# Editing a minibinder against aspartate carbamoyltransferase

The target, aspartate carbamoyltransferase from Halomonadaceae: MTSHLLSVDSLSRDWVDHLLRVAGRMEPIASRRKVTRVLEGAVLGNLFFEASTRTRVSFNAAFCRLGGSVCDTTGFTFSSMAKGESLYDTSRVMSGYCDALVMRHPDQGSVAEFAEAVNVPVINGGDGPGEHPSQALLDLYTIDKEFTRLGKHLAGAHLLLTGDLKYGRTVHSLIKLLSLYEPLRITLVSPPGLEMPRHLIDLVASRGHRIEERESLDSDFSDLDVVYTTRIQKERFTEELSESFAGVSQNFRVDKAFLDRHCSATTVVMHPLPRDSRPGANDLDVDLNGDPRLAIFRQTDNGIPVRMAIFATLLQVEDLIERDLRDVGWFVPRTFGVDDRTL

The starting 90-residue minibinder: GEEELREILEEYKEELEEEPDDDRERLFEYQLDDLLRYFKKKGGEEGKNGDPDVTEEQYSELYSLFFRALVWDDEEAEEELYEKLREIFR

Backbone model:
């Protein structure tokens, strides 16, 4: 039984499937149709020793949606307290104030060490070069939700992962998580020097998935079910790319032309954000805004029900959610903009 | 030397300050790999074994020292970073 969420490596398919079902049950609350107070009186310690605004805010919002309260911290305050003194003492003190903790720290393994010192659930919000388990879970939930709407199945699906596959750590956790499922077709496209680490490719292949690398987006793709893009740090590649790729296309942009040429009406386009919207960027183009295949804002929205599901599962209240549901008492606009269009 | 490391860290710091905090991790690892390549080159030829530059354990330690030196302005971590890099790439 997992009392913490520290890495993707510790997750079983059964646990993930359970979590995704719980996330689905959070949808009425996450969409602000219902309210619950199953965590009324509970306090989350939201401990960010390294800044990460979207991660911090989304965990805060998710805990509040379950009726709980949040103590947020950021910056050097905790680094000063923990440095040289004792991570044990800091963690023990904070665990006395809180019923659950989210922790982001630059030292790999420190979140796990922190979790050993406390008797409350701990969620890893990022531990240096380590893991991003909550992002991987919300990405999988997004794929599952989009496929259900489209009448598609994950088994045998063809995923294109493109962009910075070396330093873009979101795709590392995602591919590990996806590898728990029935065989997939995974195509990787990245600039030279930004390839997916070999050990991850080998891991995924060893689990029975078809994984291949291609040099450019000019390849003939068919049957793309998911296009997952990641930002390329343009400033690092401007001159070196030009020199290394004389006469070779430098287009790693995913735009409407790419989708119209290589994808179907049921292809799901994803990006963890932020994207580089500057002219000439090798990223996900803004000309896709309003295209029904573009799922990026539905993807970010899904971070709430998934993080709610994480809290509810770790605090063992997932069976109580529906007992305390009430209609919201305030106005909630229900109109979606062009970027959320599914038709 | 130590002075060269400080100059490199100042350039990296300026680059990081221009990057949104939600996306700094990618640039930070790129900068760390650049630093490792720089020190490997300064160490000269060591042999023809084709060994990895650093182990996962060494990378994690270097990441922590680099973060503390660069983001938290920790002078002790900067000194430890220099000594560790010299030890690894002797």
């Amino acid at each position: 039984m997992t009392s913490h969420l520290l890495s993707v490596d510790s997750l079983s398919r059964d646990w993930v499937d359970h979590l995704l079902r719980v996330a689905g049950r959070m949808e009425p609350i996450a969409s602000r149709r219902k309210v619950t107070r199953v965590l009324e009186g509970a306090v989350l310690g939201n401990l960010f020793f390294e800044a990460s605004t979207r991660t911090r805010v989304s965990f805060n919002a998710a805990f509040c949606r379950l009726g709980g309260s949040v103590c947020d911290t950021t910056g050097f305050t905790f680094s000063s307290m923990a440095k040289g003194e004792s991570l044990y003492d800091t963690s023990r003190v904070m665990s006395g104030y809180c019923d659950a903790l989210v922790m982001r720290h630059p030292d790999q393994g420190s979140v796990a060490e922190f979790a050993e010192a406390v008797n409350v659930p701990v969620i890893n919000g990022g531990d240096g070069p380590g893991e991003h388990p909550s992002q991987a879970l919300l990405d999988l939930y997004t794929i599952d939700k989009e496929f259900t709407r489209l009448g598609k199945h994950l088994a045998g699906a063809h995923l294109l992962l493109t962009g910075d596959l070396k330093y873009g750590r979101t795709v590392h956790s995602l591919i590990k998580l996806l590898s728990l499922y029935e065989p997939l077709r995974i195509t990787l496209v990245s600039p030279p020097g930004l390839e997916m680490p070999r050990h991850l490719i080998d891991l995924v292949a060893s689990r029975g998935h078809r994984i291949e690398e291609r040099e450019s987006l000019d390849s003939d793709f068919s049957d793309l079910d998911v296009v997952y893009t990641t930002r390329i740090q343009k400033e690092r590649f401007t001159e070196e790319l030009s020199e290394s790729f004389a006469g070779v296309s430098q287009n790693f942009r995913v735009d409407k032309a790419f989708l119209d040429r290589h994808c179907s009406a049921t292809t799901v386009v994803m990006h963890p954000l932020p994207r580089d919207s500057r002219p000439g960027a090798n990223d996900l183009d803004v000309d896709l805004n309003g295209d029904p295949r573009l799922a990026i804002f539905r993807q970010t929205d899904n971070g709430i029900p998934v993080r709610m599901a994480i809290f509810a599962t770790l605090l063992q209240v997932e069976d109580l959610i529906e007992r305390d549901l009430r209609d919201v008492g305030w106005f909630v606009p229900r109109t979606f903009g062009v970027d959320d269009r599914t038709l | 030397g130590e002075e060269e490391l400080r100059e490199i860290l100042e350039e990296y710091k300026e680059e990081l300050e221009e990057e949104p905090d939600d996306d700094r991790e990618r640039l930070f690892e790129y900068q760390l790999d650049d630093l490792l390549r720089y020190f490997k080159k300064k160490g000269g030829e060591e042999g023809k074994n084709g060994d990895p530059d650093v182990t996962e354990e060494q990378y994690s330690e270097l990441y922590s020292l680099f973060f503390r030196a660069l983001v938290w302005d920790d002078e002790e971590a900067e000194e430890e970073l220099y000594e560790k890099l010299r030890e690894i790439f002797r």

The site is mostly loops. The binder's acidic loop at 19–23 meets target T53, R54 and R231, its helix 2 runs past target Y167, R169 and R236, and its helix 3 covers target P106 and P129. All structures and outcomes here are computed, not measured. Each mutant is built on, and compared with, the best design so far, called the template.

## Y63→K + F67→Y

Both helix 3 rings rest on target P106, with Y63 also covering target G128 and P129, and F67 target E50. The predicted loss is large, and no reliable pose emerges. Added charge and polarity probably suit this proline surface poorly.

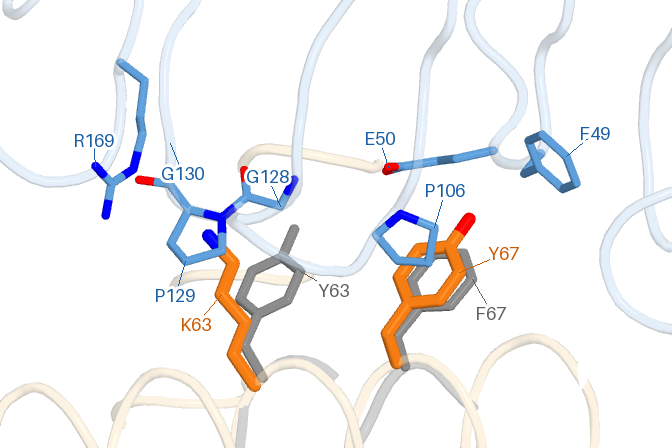
Y63→K + F67→Y overlaid on the template pose near target P106 and P129, with old side chains gray, new ones orange and target residues blue. Only one of the repeated predictions is pictured each time, with dashes for its possible hydrogen bonds; the text follows the consensus of the predictions, so the two can differ.

## E29→F + Y59→F

Binder E29 pairs with target R169 and touches target Y167, while binder Y59 sits on target P129. The modelled interface improves, and this becomes the template. Both phenylalanines contact P129, F29 retains Y167, and binder E25 picks up R169, so nonpolar packing apparently grows without leaving the arginine unpaired.

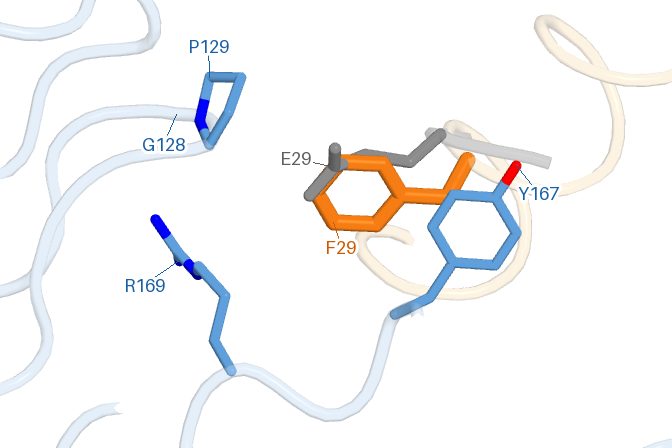
E29→F among target P129, Y167 and R169.

## F28→Y + F29→L

Binder F28 grazes target E50, and F29 spans target P129 and Y167. The pair is predicted to be harmless but is not kept. Y28 stays peripheral and L29 lies against target Y167 and R169, suggesting that position 29 need not be aromatic.

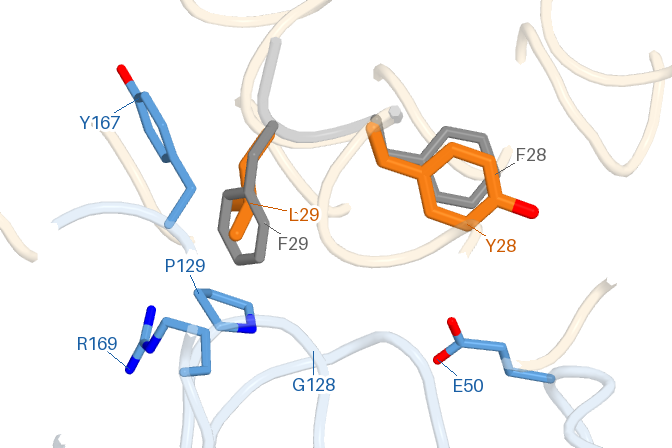
F28→Y + F29→L near target E50, Y167 and R169.

## D22→E + D23→S + E25→L + W72→Y

The three binder acids form salt bridges to target R54, R231, R104 and R169, and W72 touches target P106. The modelled interface deteriorates sharply, leaving no dependable pose. Removing two charges from an arginine-rich region is a plausible cause.

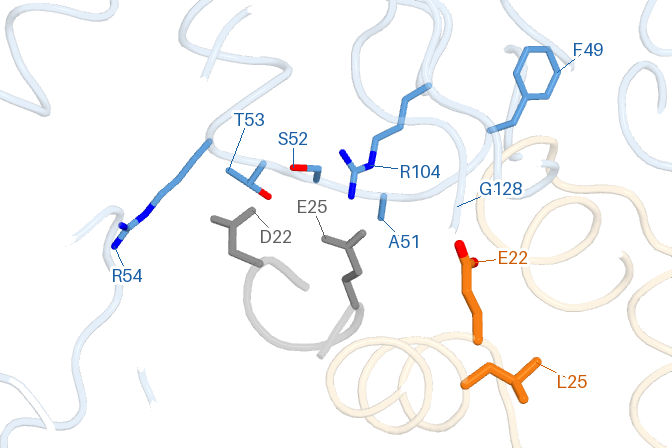
D22→E + E25→L overlaid on the template pose near target R54 and R104.

## D21→F + L27→Q + F28→N + F29→W

Binder D21 hydrogen-bonds to target T53; on helix 2, L27 meets target R236, F28 brushes target E50, and F29 covers target P129 and Y167. This mutant is predicted to bind much more weakly. Its placement is too uncertain to blame any one edit.

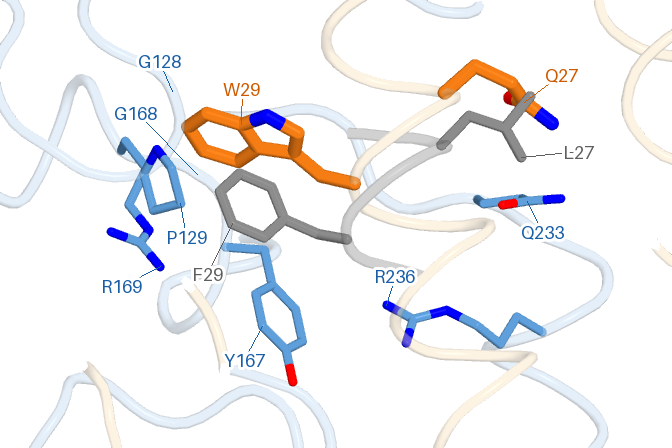
L27→Q + F29→W with target P129, Y167 and R236.

## R26→T + L27→A

Binder R26 hydrogen-bonds to target Q233 beside the like-charged target R231, and L27 leans on target R236. Predicted binding is essentially unchanged, so the template stays. T26 keeps a bond to Q233, which A27 only skims, so neither long side chain seems essential.

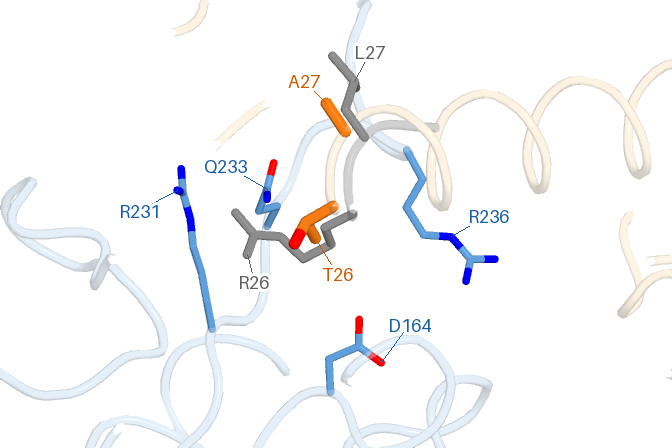
R26→T + L27→A beside target R231, Q233 and R236.

## N49→I + S60→A + R86→M + F89→Y

Of these binder residues, only S60 has a steady contact, hydrogen-bonding to target Q108. The result is a predicted gain, and all four edits carry forward. A60 still touches Q108, I49 grazes target P192, G193 and R236, and the binder's G50 backbone bonds to target K166. Better seating of this loop may explain it, since the two helix 4 edits make no lasting contact.

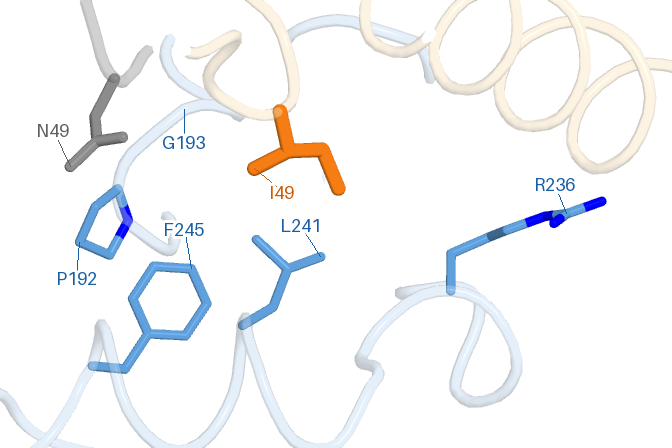
N49→I near target P192, G193 and R236, with the old binder overlaid on the new pose.

## E25→Q + R26→Q

On helix 2, E25 pairs with target R104 and R26 lies against target R231. The edits are predicted to be helpful and join the template. Q25 bonds to the target G128 backbone, while Q26 bonds to target D164 and the R231 backbone and touches target Y167. These new bonds may matter more than relief of repulsion, since the earlier mutant lacking R26 gained nothing.

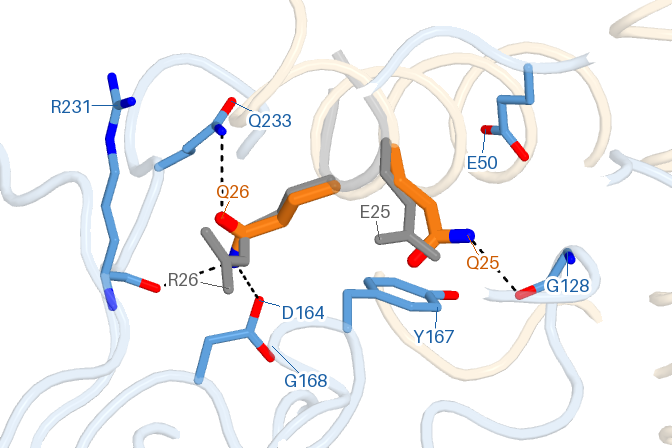
E25→Q + R26→Q with target G128, D164 and R231.

## D22→E + F29→T

Binder D22 hydrogen-bonds along target S52–R54 and pairs with that arginine; F29 touches target P129, Y167 and R169. The modelled interface deteriorates. E22 merely rests on R54, and T29 reaches only Y167. The acid is probably too long for its niche, and threonine may be too small.

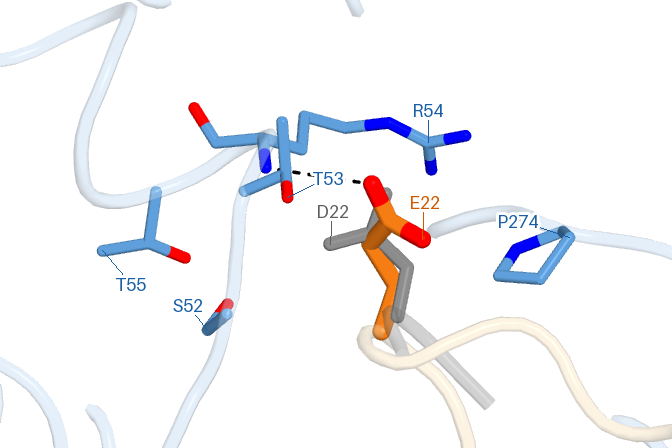
D22→E against target S52, T53 and R54.

## D33→E + A60→I

Binder D33 hydrogen-bonds to target Y167, and A60 abuts target Q108. Weaker binding is predicted. E33 trades that hydrogen bond for a salt bridge to target K166, while I60 stays on Q108. Either the trade or isoleucine's bulk could be responsible.

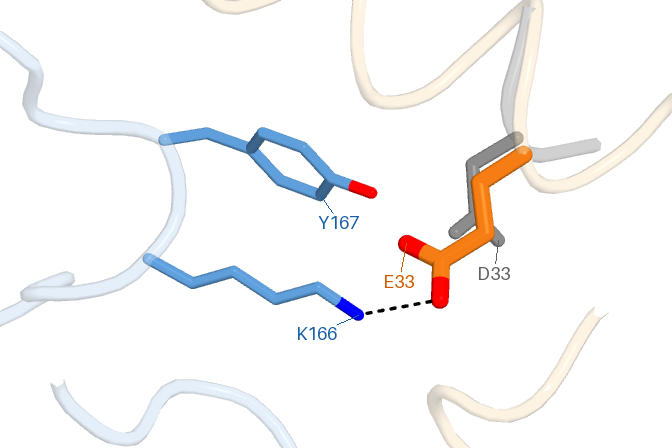
D33→E beside target K166 and Y167.

## E18→K + K48→Y + P52→V

Binder E18 and K48 have no stable contacts, and P52 just reaches target Y167. This mutant is predicted to bind more tightly and becomes the template. Loop residue Y48 settles onto target P192, G193 and F245, and binder E56 gains target H199. The new aromatic patch is the likeliest reason, though K18 and V52 could act indirectly.

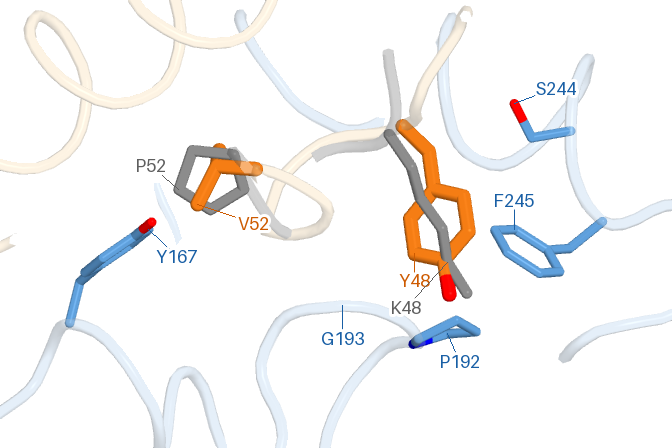
K48→Y + P52→V with target Y167, P192, G193 and F245.

## Y30→T + W72→T

Binder Y30 bonds to target D164 amid target Y167, Q233 and R236, while W72 nestles against target F49, F78 and P106. A large predicted loss follows, and the pose shifts. T30 retains only Q233, T72 grazes target S79, and binder R68 loses target D107. Threonine seems too short to replace these rings.

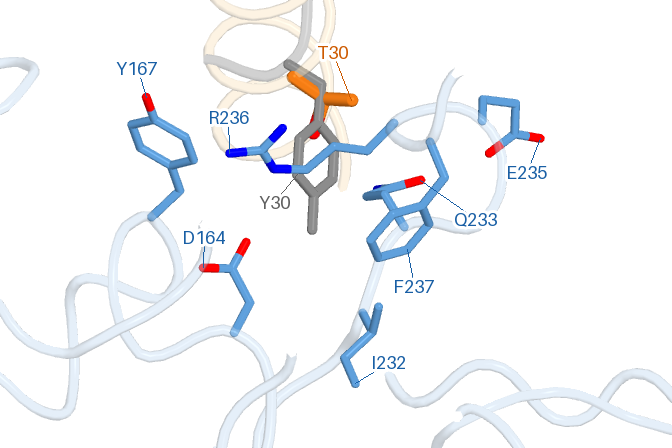
Y30→T among target D164, Y167, Q233 and R236.

## Q25→E + G50→D

Binder Q25 bonds to the target G128 backbone, and G50 skirts target K166, Y167 and G193. Together the edits are predicted to be harmful. E25 regains target R104 in place of G128, and D50 makes no steady contact. Glutamate cannot donate the amide's hydrogen bond, which may matter, but the loop may also need glycine.

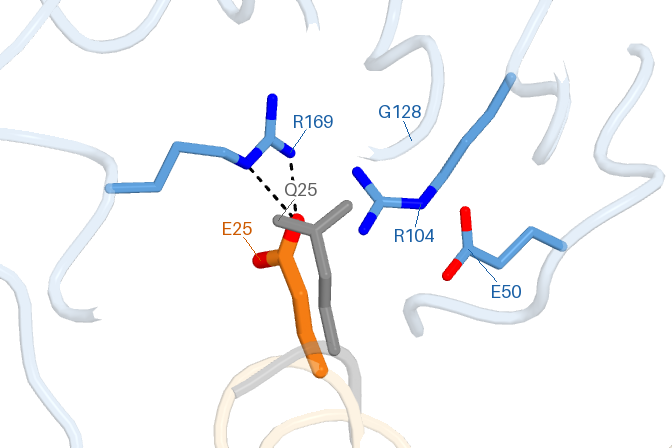
Q25→E near target R104 and G128.

## D33→L + Y63→F + F67→M

Binder D33 and Y63 hydrogen-bond to target Y167 and E50 respectively, and F67 lies on target E50 and P106. Predicted binding falls steeply, with no trustworthy pose. Removing two hydrogen-bonding groups and a ring at once probably costs too much.

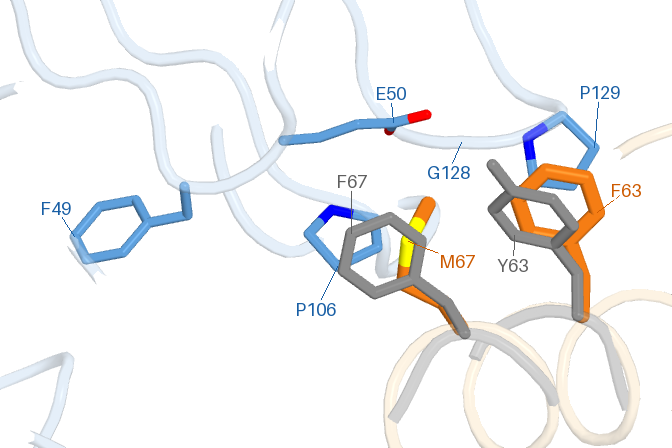
Y63→F + F67→M overlaid on the template pose near target E50, P106 and P129.

## D23→E + F59→H + Y63→D + R68→Q

Binder D23 now pairs with target R104, and R68 with target D107, while F59 and Y63 share target P129. The set is predicted to be very harmful, and the binder cannot be placed reliably. Lost aromatic packing and a lost charge pair are both plausible causes.

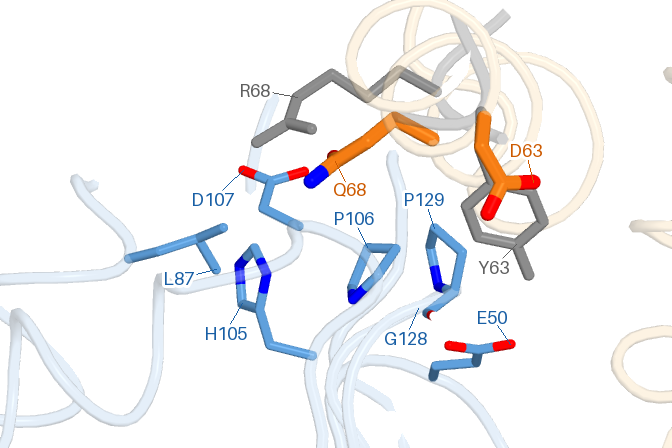
Y63→D + R68→Q overlaid on the template pose near target P106, D107 and P129.

## G50→E + E56→D + F67→W + W72→Y

Binder G50 skims target K166, E56 meets target R169 and H199, and F67 and W72 flank target P106. The modelled interface deteriorates badly. W67 keeps its partners, but D56 loses the salt bridge, and binder positions 50 and 72 make no steady contact. Shorter reach at 56 and 72 may contribute.

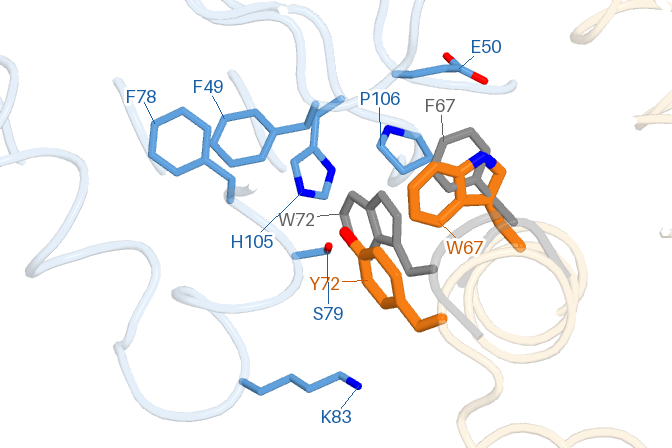
F67→W + W72→Y with target F49, E50, F78 and P106.

## F28→N + I49→M

Both binder residues make only glancing contacts, F28 with target E50 and I49 with target P192 and G193. The outcome is a predicted loss. Neither replacement engages the target, and binder E56 leaves target H199, but such small changes do not clearly explain the result.

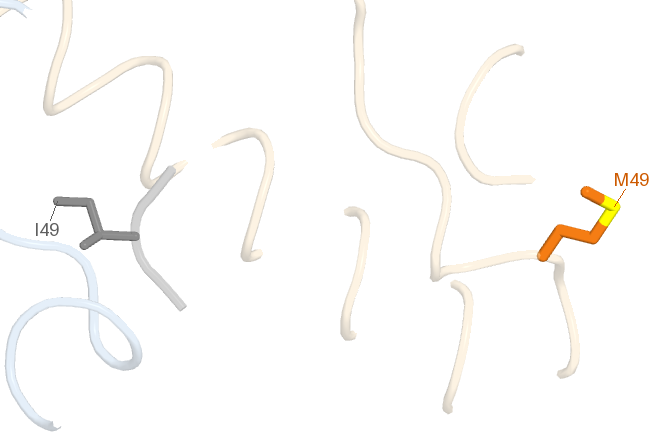
I49→M, with the old binder overlaid on the new pose and no target residue close enough to draw.

## The final design

The best design is the template established by E18→K + K48→Y + P52→V: GEEELREILEEYKEELEKEPDDDRQQLFFYQLDDLLRYFKKKGGEEGYIGDVDVTEEQFAELYSLFFRALVWDDEEAEEELYEKLMEIYR

It also carries E29→F + Y59→F, N49→I + S60→A + R86→M + F89→Y, and E25→Q + R26→Q. Its interface is confidently modelled, and the predicted gain over the start is large.

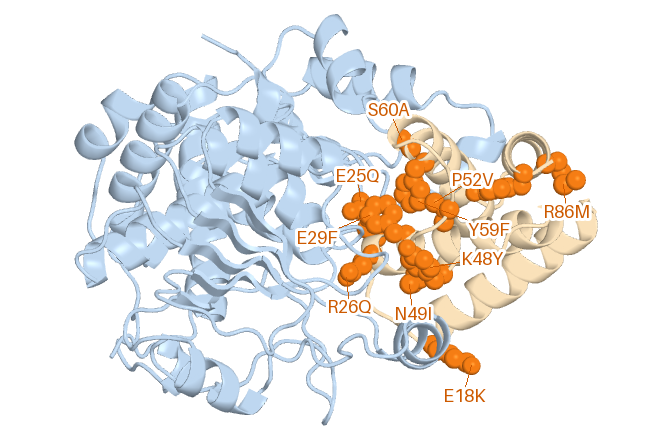
The final complex, with the target pale blue, the binder pale orange and side chains that differ from the start as orange spheres.

## What this target wants

The predictions favor a broad aromatic face: binder F29, F59 and Y63 around target P129, binder F67 and W72 around target P106, binder Y30 on target Y167, and binder Y48 on target P192 and F245. Leucine appears acceptable at 29.

Around that face, they favor polar side chains of suitable length. These are aspartate at binder 22, 23 and 33, glutamine at 25 and 26, and salt bridges from binder E56 to target R169 and from binder R68 to target D107. Small residues seem to suit binder 50 and 60.

They disfavor replacing the rings with small or charged residues, lengthening the aspartates, and stripping several polar contacts at once. A new salt bridge does not guarantee a predicted gain when a hydrogen bond is lost with it. Every mutant combines edits, so each single-position preference remains an inference.